Target, a DUF6957 domain-containing protein from Pseudomonadaceae: MDELSAVTDLLYGPGTAIPELSLTDEEAMAMVRQRFPRAEFCLVRDWLWLDLEVTPVEREQLSKTGRQPVVVYAHTVIYDSNRRWDVGDFVRTSPLHVWHGDGLFQTWNTLYVLLGEGQRKRVALETVGRIF

Starting design, a 92-residue minibinder: GERAREIRRLKKRIRRVSKRIYKAVAEHKRKGVNNVPEIKALLVERVNLARELYRVAEGTGDDSMAQQLMLFARSDLSEVFSPAEVDRILAQ

This is the structural model for those sequences.
Amino acid sequence: MDELSAVTDLLYGPGTAIPELSLTDEEAMAMVRQRFPRAEFCLVRDWLWLDLEVTPVEREQLSKTGRQPVVVYAHTVIYDSNRRWDVGDFVRTSPLHVWHGDGLFQTWNTLYVLLGEGQRKRVALETVGRIF
Amino acid sequence: GERAREIRRLKKRIRRVSKRIYKAVAEHKRKGVNNVPEIKALLVERVNLARELYRVAEGTGDDSMAQQLMLFARSDLSEVFSPAEVDRILAQ
Repeated sequence: MDELSAVTDLLYGPGTAIPELSLTDEEAMAMVRQRFPRAEFCLVRDWLWLDLEVTPVEREQLSKTGRQPVVVYAHTVIYDSNRRWDVGDFVRTSPLHVWHGDGLFQTWNTLYVLLGEGQRKRVALETVGRIF
Repeated sequence: GERAREIRRLKKRIRRVSKRIYKAVAEHKRKGVNNVPEIKALLVERVNLARELYRVAEGTGDDSMAQQLMLFARSDLSEVFSPAEVDRILAQ
């Protein structure tokens, strides 16, 4: 497999559309602060829900730490409460801990708010590991 | 400290170059844009940044990004450079 092309196809190729969270940036921020007043959070747009192809062993290791084999890649950070990312940076999350619905993708460290349209794709763990 | 700030700065530059690489490759492959020279330059820039990050982060334990980029460098470069060119780039 052409590794660079695989990453590019993942990031820019077609995928299955997912229903969008139809809030403005300001509405989303207010909602998160109300529902999760102590959470570190990150608003993102142009995101991909990535179902990771994992072995049974890898799935069990994730499960032992309360994680699921899903990550998000977002082309555009809108706001990051923990100042890890600048506006306009991309982000790749750590694995999902809790899916709250309503676009709220919580990892161990951060609540990601998935704004606007997204896509869902299935991907090899190896391919995700090549995103820098 | 100053070293930690330099490491963060280099990581940020690498991530921005990576975004440009992926976008440029997508434009070439999907839209037929004639931008191979740009892709080549960006890949070399990322290798150079990875080397600098490795040097600055040596001994800190915060050098995994540089190690991974150097691990993948040959395969990434080989997609647009000849074997001789890849050897020359990696020997620098």

The site combined the target's N-terminal helix (E3, L4, S5, V7, T8, L11, Y12), loop residues W85, D86 and F90, and its C-terminal end (G129 to F132). The binder faced it mainly with helices 1 and 3. All structures and binding outcomes here came from prediction, and none was measured.

Each variant was built on, and compared with, the best design so far, called the reference. Residues below belong to the binder unless marked as the target's.

## Variant 1: positions 16 and 26

R to Q at position 16 with A to I at position 26 -> a large loss in predicted affinity. In the reference, R16 formed a salt bridge with target D86, and A26 lay against target Y12. The variant could not be placed reliably, so lost charge pairing and crowding along helix 1 were only possible causes.

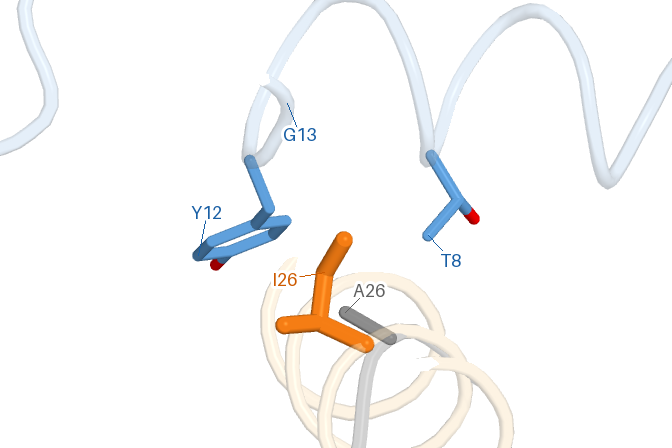
A to I at position 26, overlaid on the reference pose near target T8, Y12 and G13, with the old side chain gray, the new one orange and target residues blue. Here and below, any dashes link polar atoms that lie close in one sampled model; the discussion ignores those that don't recur across predictions.

## Variant 2: positions 18 and 19

After S to M at position 18 and K to I at position 19, the binder was predicted to bind tighter. S18 had only grazed target F132, whereas M18 packed against target I131 and F132. I19 gave up lysine's hydrogen bonds to the target backbone but stayed against target F90. Nearby, R15 gained a hydrogen bond to the backbone of target F132. More nonpolar surface on helix 1 probably suited this hydrophobic patch, though neither edit was tested alone. Both were carried forward.

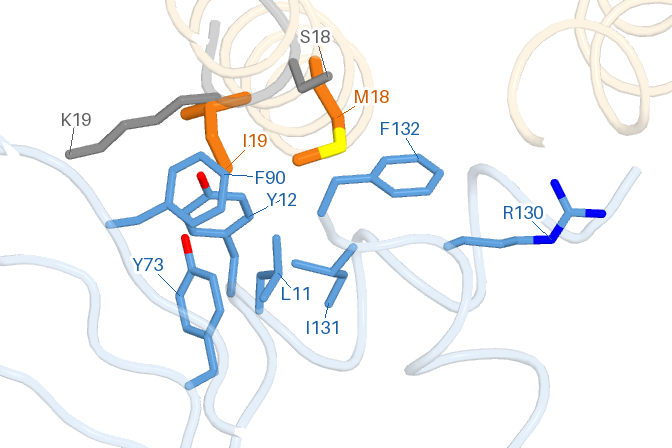
S to M at position 18 and K to I at position 19, with target F90, I131 and F132 among the residues drawn.

## Variant 3: position 76

Basically, D to F at position 76 pushed predicted binding downward. On helix 3, D76 had paired with target R130, despite lying near the like charge of target E3. F76 rested on target E3 and L4 without that salt bridge. Leaving the arginine with no acidic partner may have cost more than the ring supplied. The edit was dropped.

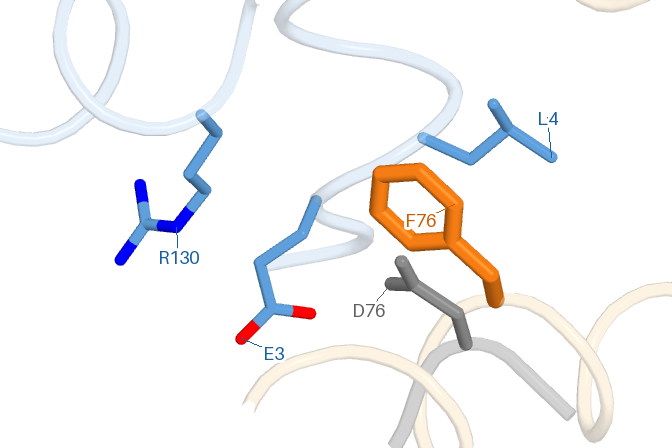
D to F at position 76, beside target E3, L4 and R130.

## Variant 4: positions 25 and 69

V to E at position 25 with L to M at position 69 -> a large predicted affinity loss. V25 had touched target T8, and L69 target F132. No dependable binding arrangement emerged. Pressing a charge against the target's N-terminal helix was a plausible penalty, but the methionine could not be ruled out.

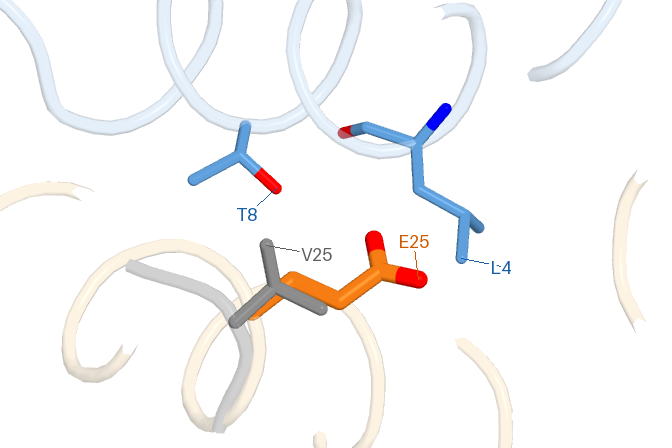
V to E at position 25, overlaid on the reference pose near target L4 and T8.

## Variant 5: positions 15 and 76

After R to Y at position 15 and D to Y at position 76, the binder was expected to bind far more loosely. R15 had lain against target W85, F90 and F132 while hydrogen bonding to the target backbone, and D76 had paired with target R130. Tyrosine probably reproduced neither role, although the modelled complex was too uncertain to show new contacts.

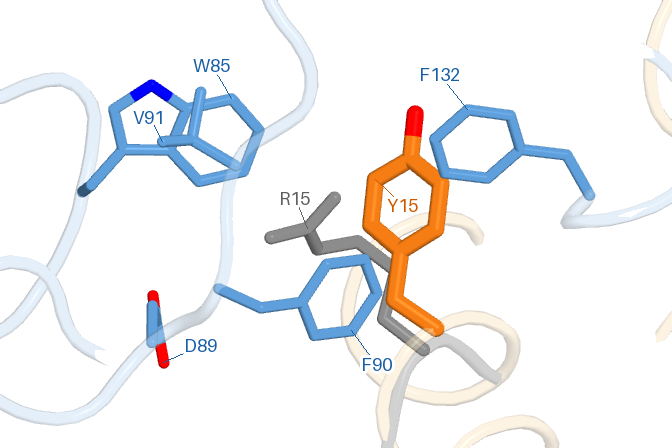
R to Y at position 15, among target W85, D89, F90, V91 and F132.

## Variant 6: positions 69 and 79

L to F at position 69 with E to A at position 79 left predicted binding basically unmoved. F69 met target F132 as leucine had. A79 lost glutamate's hydrogen bonds to the backbone of target M1 and D2, and M18 slipped off target F132. Either these changes mattered little or they offset each other. The reference stayed.

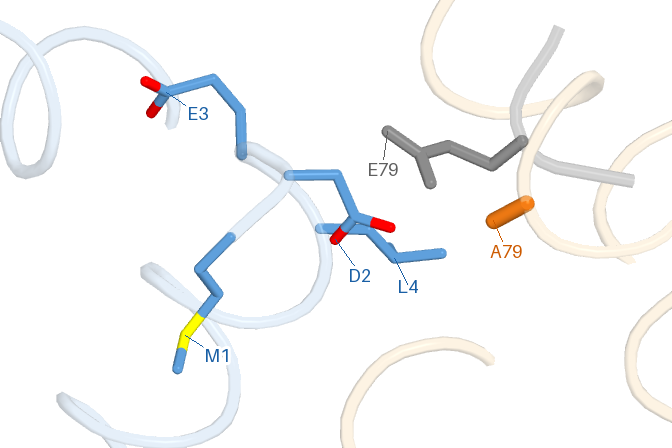
E to A at position 79, near target M1, D2, E3 and L4.

## Variant 7: positions 26, 43 and 79

A to V at position 26, L to R at position 43 and E to M at position 79 -> a steep loss in predicted affinity. A26 had contacted target Y12 and E79 the target's N-terminus, while L43 on helix 2 had no consistent target partner. The variant's placement was unresolved. As in variant 1, a branched residue replaced A26, suggesting limited room without isolating the cause.

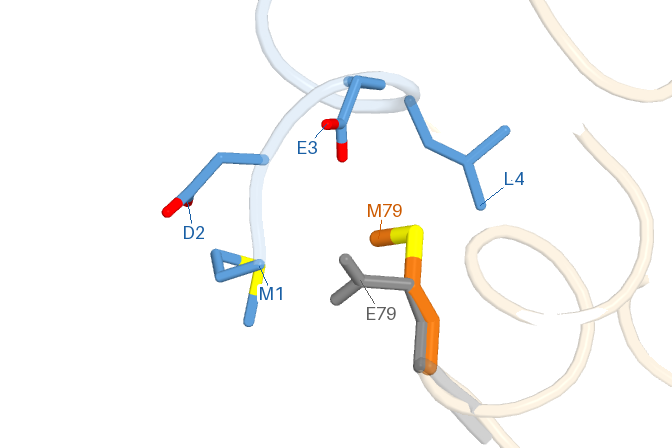
E to M at position 79, overlaid on the reference pose near target M1 to L4.

## Variant 8: position 69

After L to I at position 69, the binder was predicted to hold more tightly. Both isomers packed against target F132, so that contact alone did not explain it. Q68 and E79 gained hydrogen bonds to the backbone of target G129 and E3, respectively, and A26 reached target T8. Branching closer to the main chain may have seated helix 3 better. This became the reference.

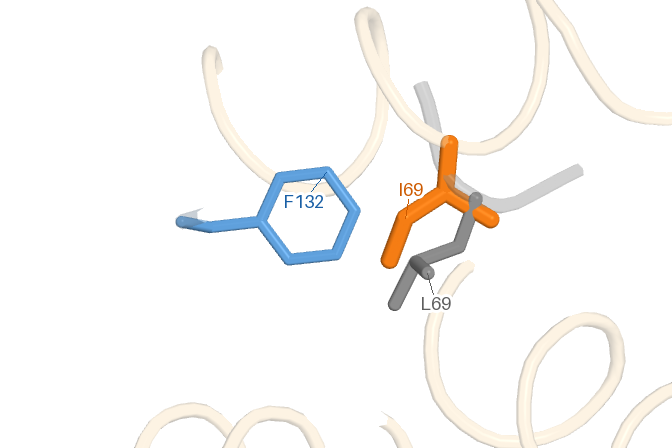
L to I at position 69, beside target F132.

## Variant 9: positions 12, 18 and 29

Together, K to F at position 12, M to Y at position 18 and K to N at position 29 pushed predicted binding sharply downward. The lysines' salt bridges to target D86 and D9 disappeared, though N29 hydrogen bonded to target S5. Y18 kept methionine's packing partners, but R15 and Y22 lost hydrogen bonds to the target's C-terminal backbone. Lost charges and added bulk could both have contributed.

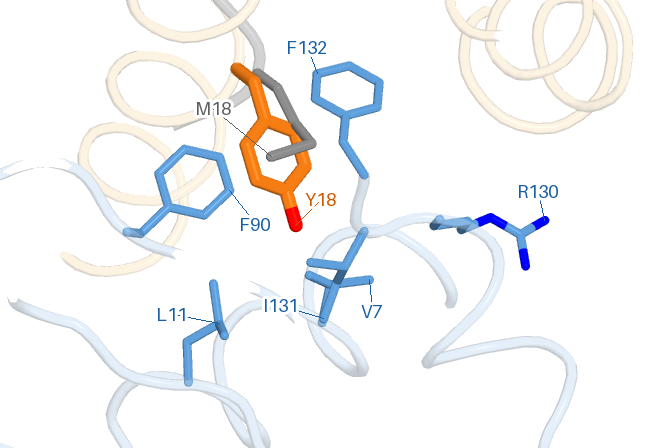
M to Y at position 18, with target V7, L11, F90 and R130 to F132.

## Variant 10: positions 76 and 80

D to F at position 76 with V to F at position 80 -> a large predicted affinity loss. Both rings reached target L4, but target R130 again lost its salt bridge. On helix 1, M18 came away from target F90 and I131. The new aromatic packing apparently did not make up for these losses, and the reference stayed.

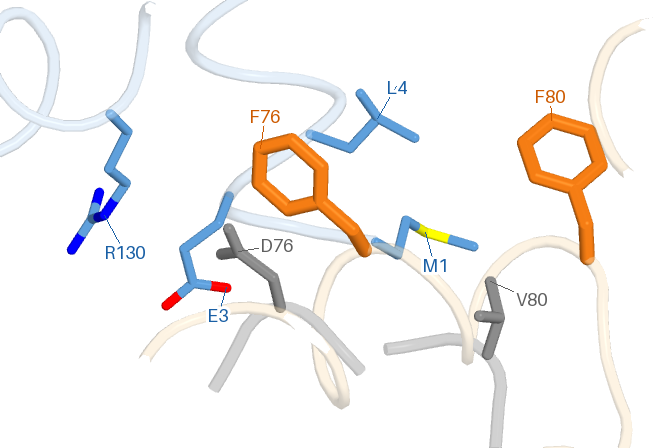
D to F at position 76 and V to F at position 80, near target M1, E3, L4 and R130.

## Variant 11: positions 72, 76 and 80

After F to D at position 72, D to F at position 76 and V to F at position 80, the binder was expected to bind tighter. F72 had simply rested against target R130, while D72 also formed a salt bridge with it. F76 covered target E3, L4 and R130, and F80 hardly reached target L4.

Only the edit at position 72 separated this from variant 10, so it accounted for the reversal in that background. Moving the acid one helical turn probably kept the arginine paired while freeing position 76 for packing. All three edits were carried forward.

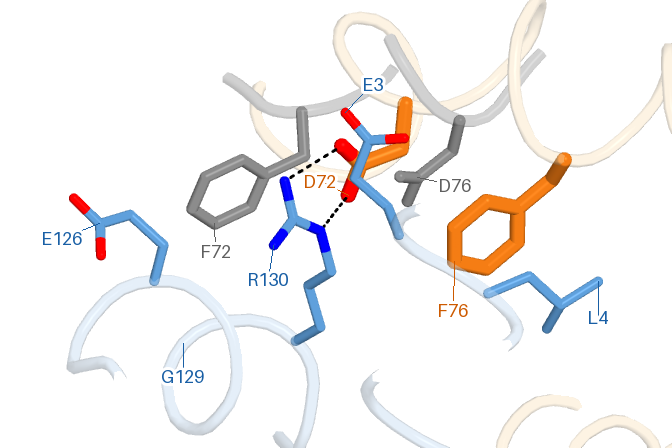
F to D at position 72 and D to F at position 76, with target E3, L4, E126, G129 and R130.

## Variant 12: positions 15, 18 and 22

Basically, R to V at position 15, M to H at position 18 and Y to W at position 22 drove predicted binding far downward. V15 lost target W85 and the hydrogen bonds to the target backbone, while H18 retained only target F132. W22 kept tyrosine's packing, added target I131 and shifted its hydrogen bond there. M65, Q68 and I69 all left target F132, suggesting a wider disturbance around that ring.

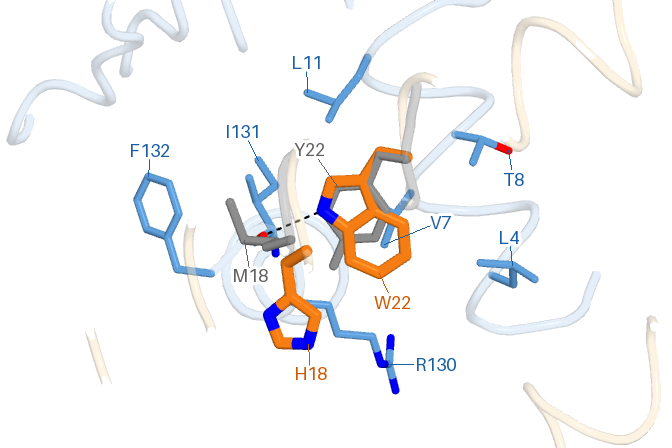
M to H at position 18 and Y to W at position 22, with target L4, V7, T8, L11 and R130 to F132.

## Variant 13: position 79

E to K at position 79 -> approximate parity in predicted affinity. E79 had sat near the like charge of target D2. K79 formed a salt bridge with it and still touched target L4. The better charge match brought no clear benefit, perhaps because ion pairs near a chain end are often mobile and solvated. The edit was not kept.

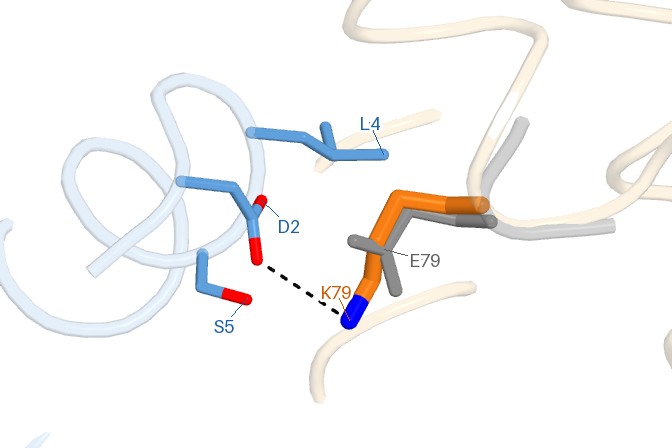
E to K at position 79, near target D2, L4 and S5.

## Variant 14: position 65

After M to F at position 65, the binder was predicted to bind much more loosely. F65 still touched target F132, but its helix 3 neighbours Q68 and I69 no longer did, and R15 lost its hydrogen bond to that residue's backbone. A rigid ring may have disrupted a fit that flexible methionine allowed.

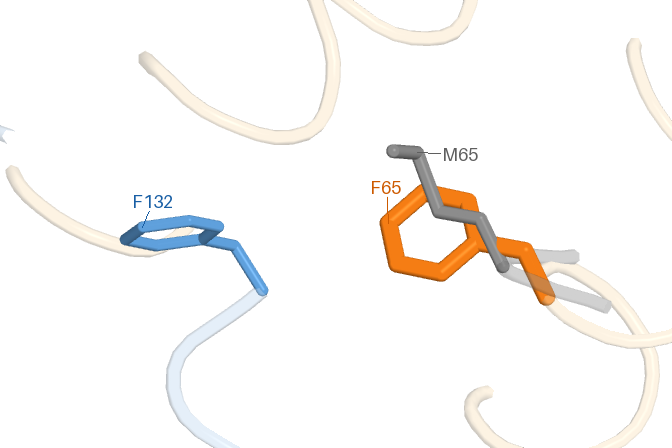
M to F at position 65, beside target F132.

## Variant 15: positions 30, 72 and 76

R to L at position 30, D to F at position 72 and F to D at position 76 pushed predicted binding downward. L30 settled against target Y12, which arginine had only brushed. The salt bridge to target R130 returned to position 76, while S75 lost its hydrogen bond to target E3. This fitted a preference for the acid at 72 and the ring at 76, though the edit at position 30 clouded the comparison.

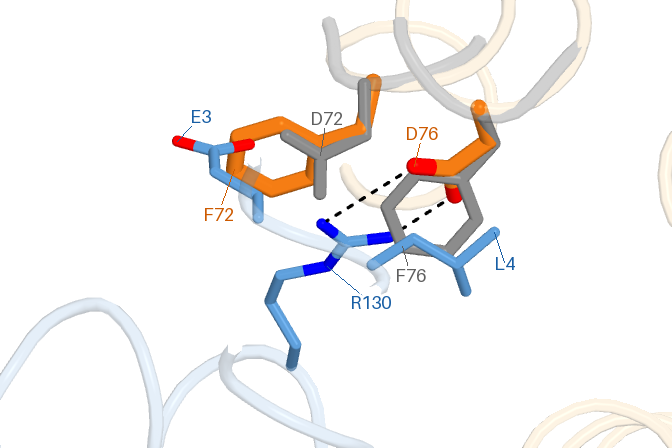
D to F at position 72 and F to D at position 76, with target E3, L4 and R130.

## Variant 16: positions 29 and 68

K to Q at position 29 with Q to E at position 68 -> a large loss in computed affinity. Q29 preserved the hydrogen bond to target S5. E68 lost glutamine's contact with target F132 and only skimmed target G129. A carboxylate may have been unwelcome beside that hydrophobic chain end, but neither edit was isolated.

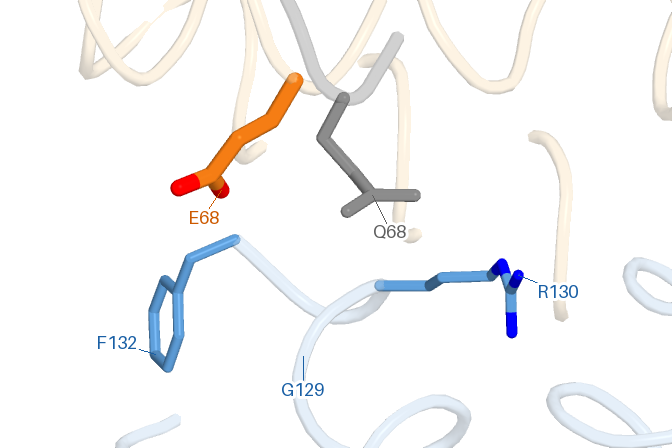
Q to E at position 68, near target G129, R130 and F132.

## Variant 17: position 72

After D to E at position 72, the binder was expected to bind far more weakly. E72 kept both the packing and the salt bridge with target R130. Elsewhere, E79 left target L4 and Q68 gained a hydrogen bond to the backbone of target G129. These contacts did not explain so large a drop, although the longer side chain may have fitted less comfortably.

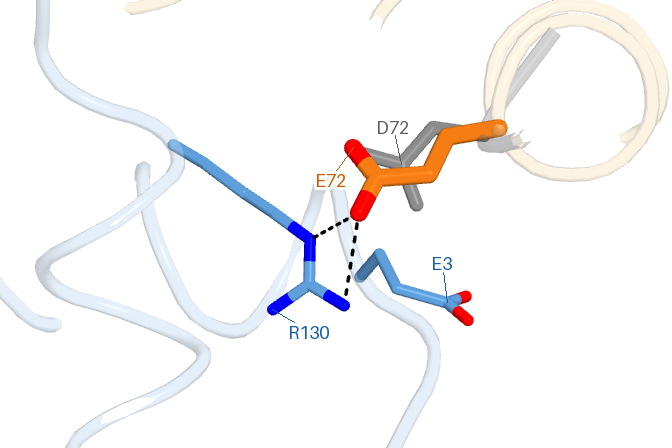
D to E at position 72, beside target E3 and R130.

## Variant 18: position 15

Basically, R to K at position 15 moved predicted binding downward. K15 kept the charge and still touched target F90 and F132, but lost the hydrogen bonds to their backbone and the contact with target W85. M65 and Q68 also left target F132. Arginine's flat guanidinium group, able both to stack and to donate several hydrogen bonds, seemed to offer more than charge. The reference stayed.

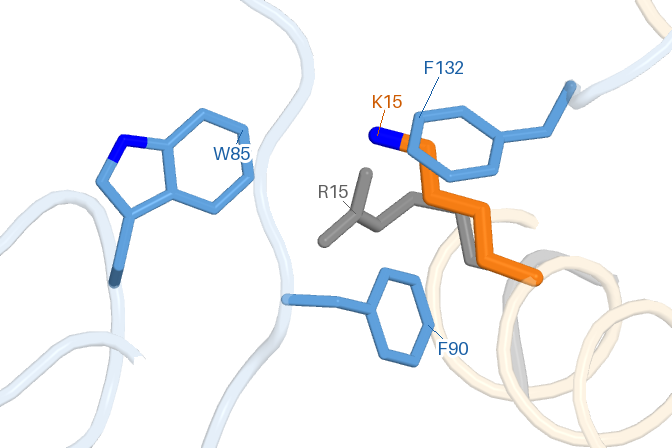
R to K at position 15, with target W85, F90 and F132.

## Final design

The best design overall was variant 11: GERAREIRRLKKRIRRVMIRIYKAVAEHKRKGVNNVPEIKALLVERVNLARELYRVAEGTGDDSMAQQIMLDARSFLSEFFSPAEVDRILAQ

It carried S to M at position 18, K to I at position 19, L to I at position 69, F to D at position 72, D to F at position 76 and V to F at position 80. Its predicted binding was far better than the starting design's, and its interface was modelled with confidence.

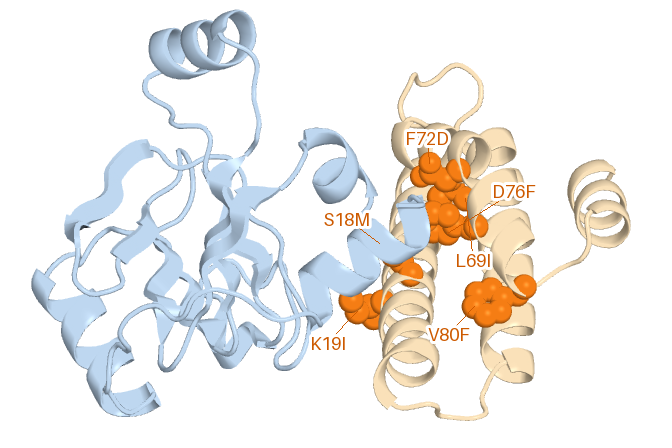
The whole final complex, with the target pale blue, the binder pale orange and side chains that differ from the start as orange spheres.

## What the predictions favored

The predictions favored enclosing target F90, I131 and F132 with aliphatic side chains, M18 and I19 from helix 1 and M65 and I69 from helix 3, alongside neutral Q68. Arginine was preferred at position 15, where it combined packing on aromatic rings with hydrogen bonds to the target backbone. Y22, V25 and small A26 lined the target's N-terminal helix, while K12 and K29 supplied polar contacts to target D86 and S5, though none of these five was tested alone.

Target R130 was best served by an acidic partner, specifically aspartate at 72, with phenylalanine at 76 packing beside it. Position 79 tolerated even a charge reversal.

Single edits argued against lysine at 15, phenylalanine at 65, glutamate at 72, and removing the acid at 76 without supplying one at 72. With less certainty, combined edits argued against branched residues at 26, acids at 25 or 68, and aromatic rings at 18.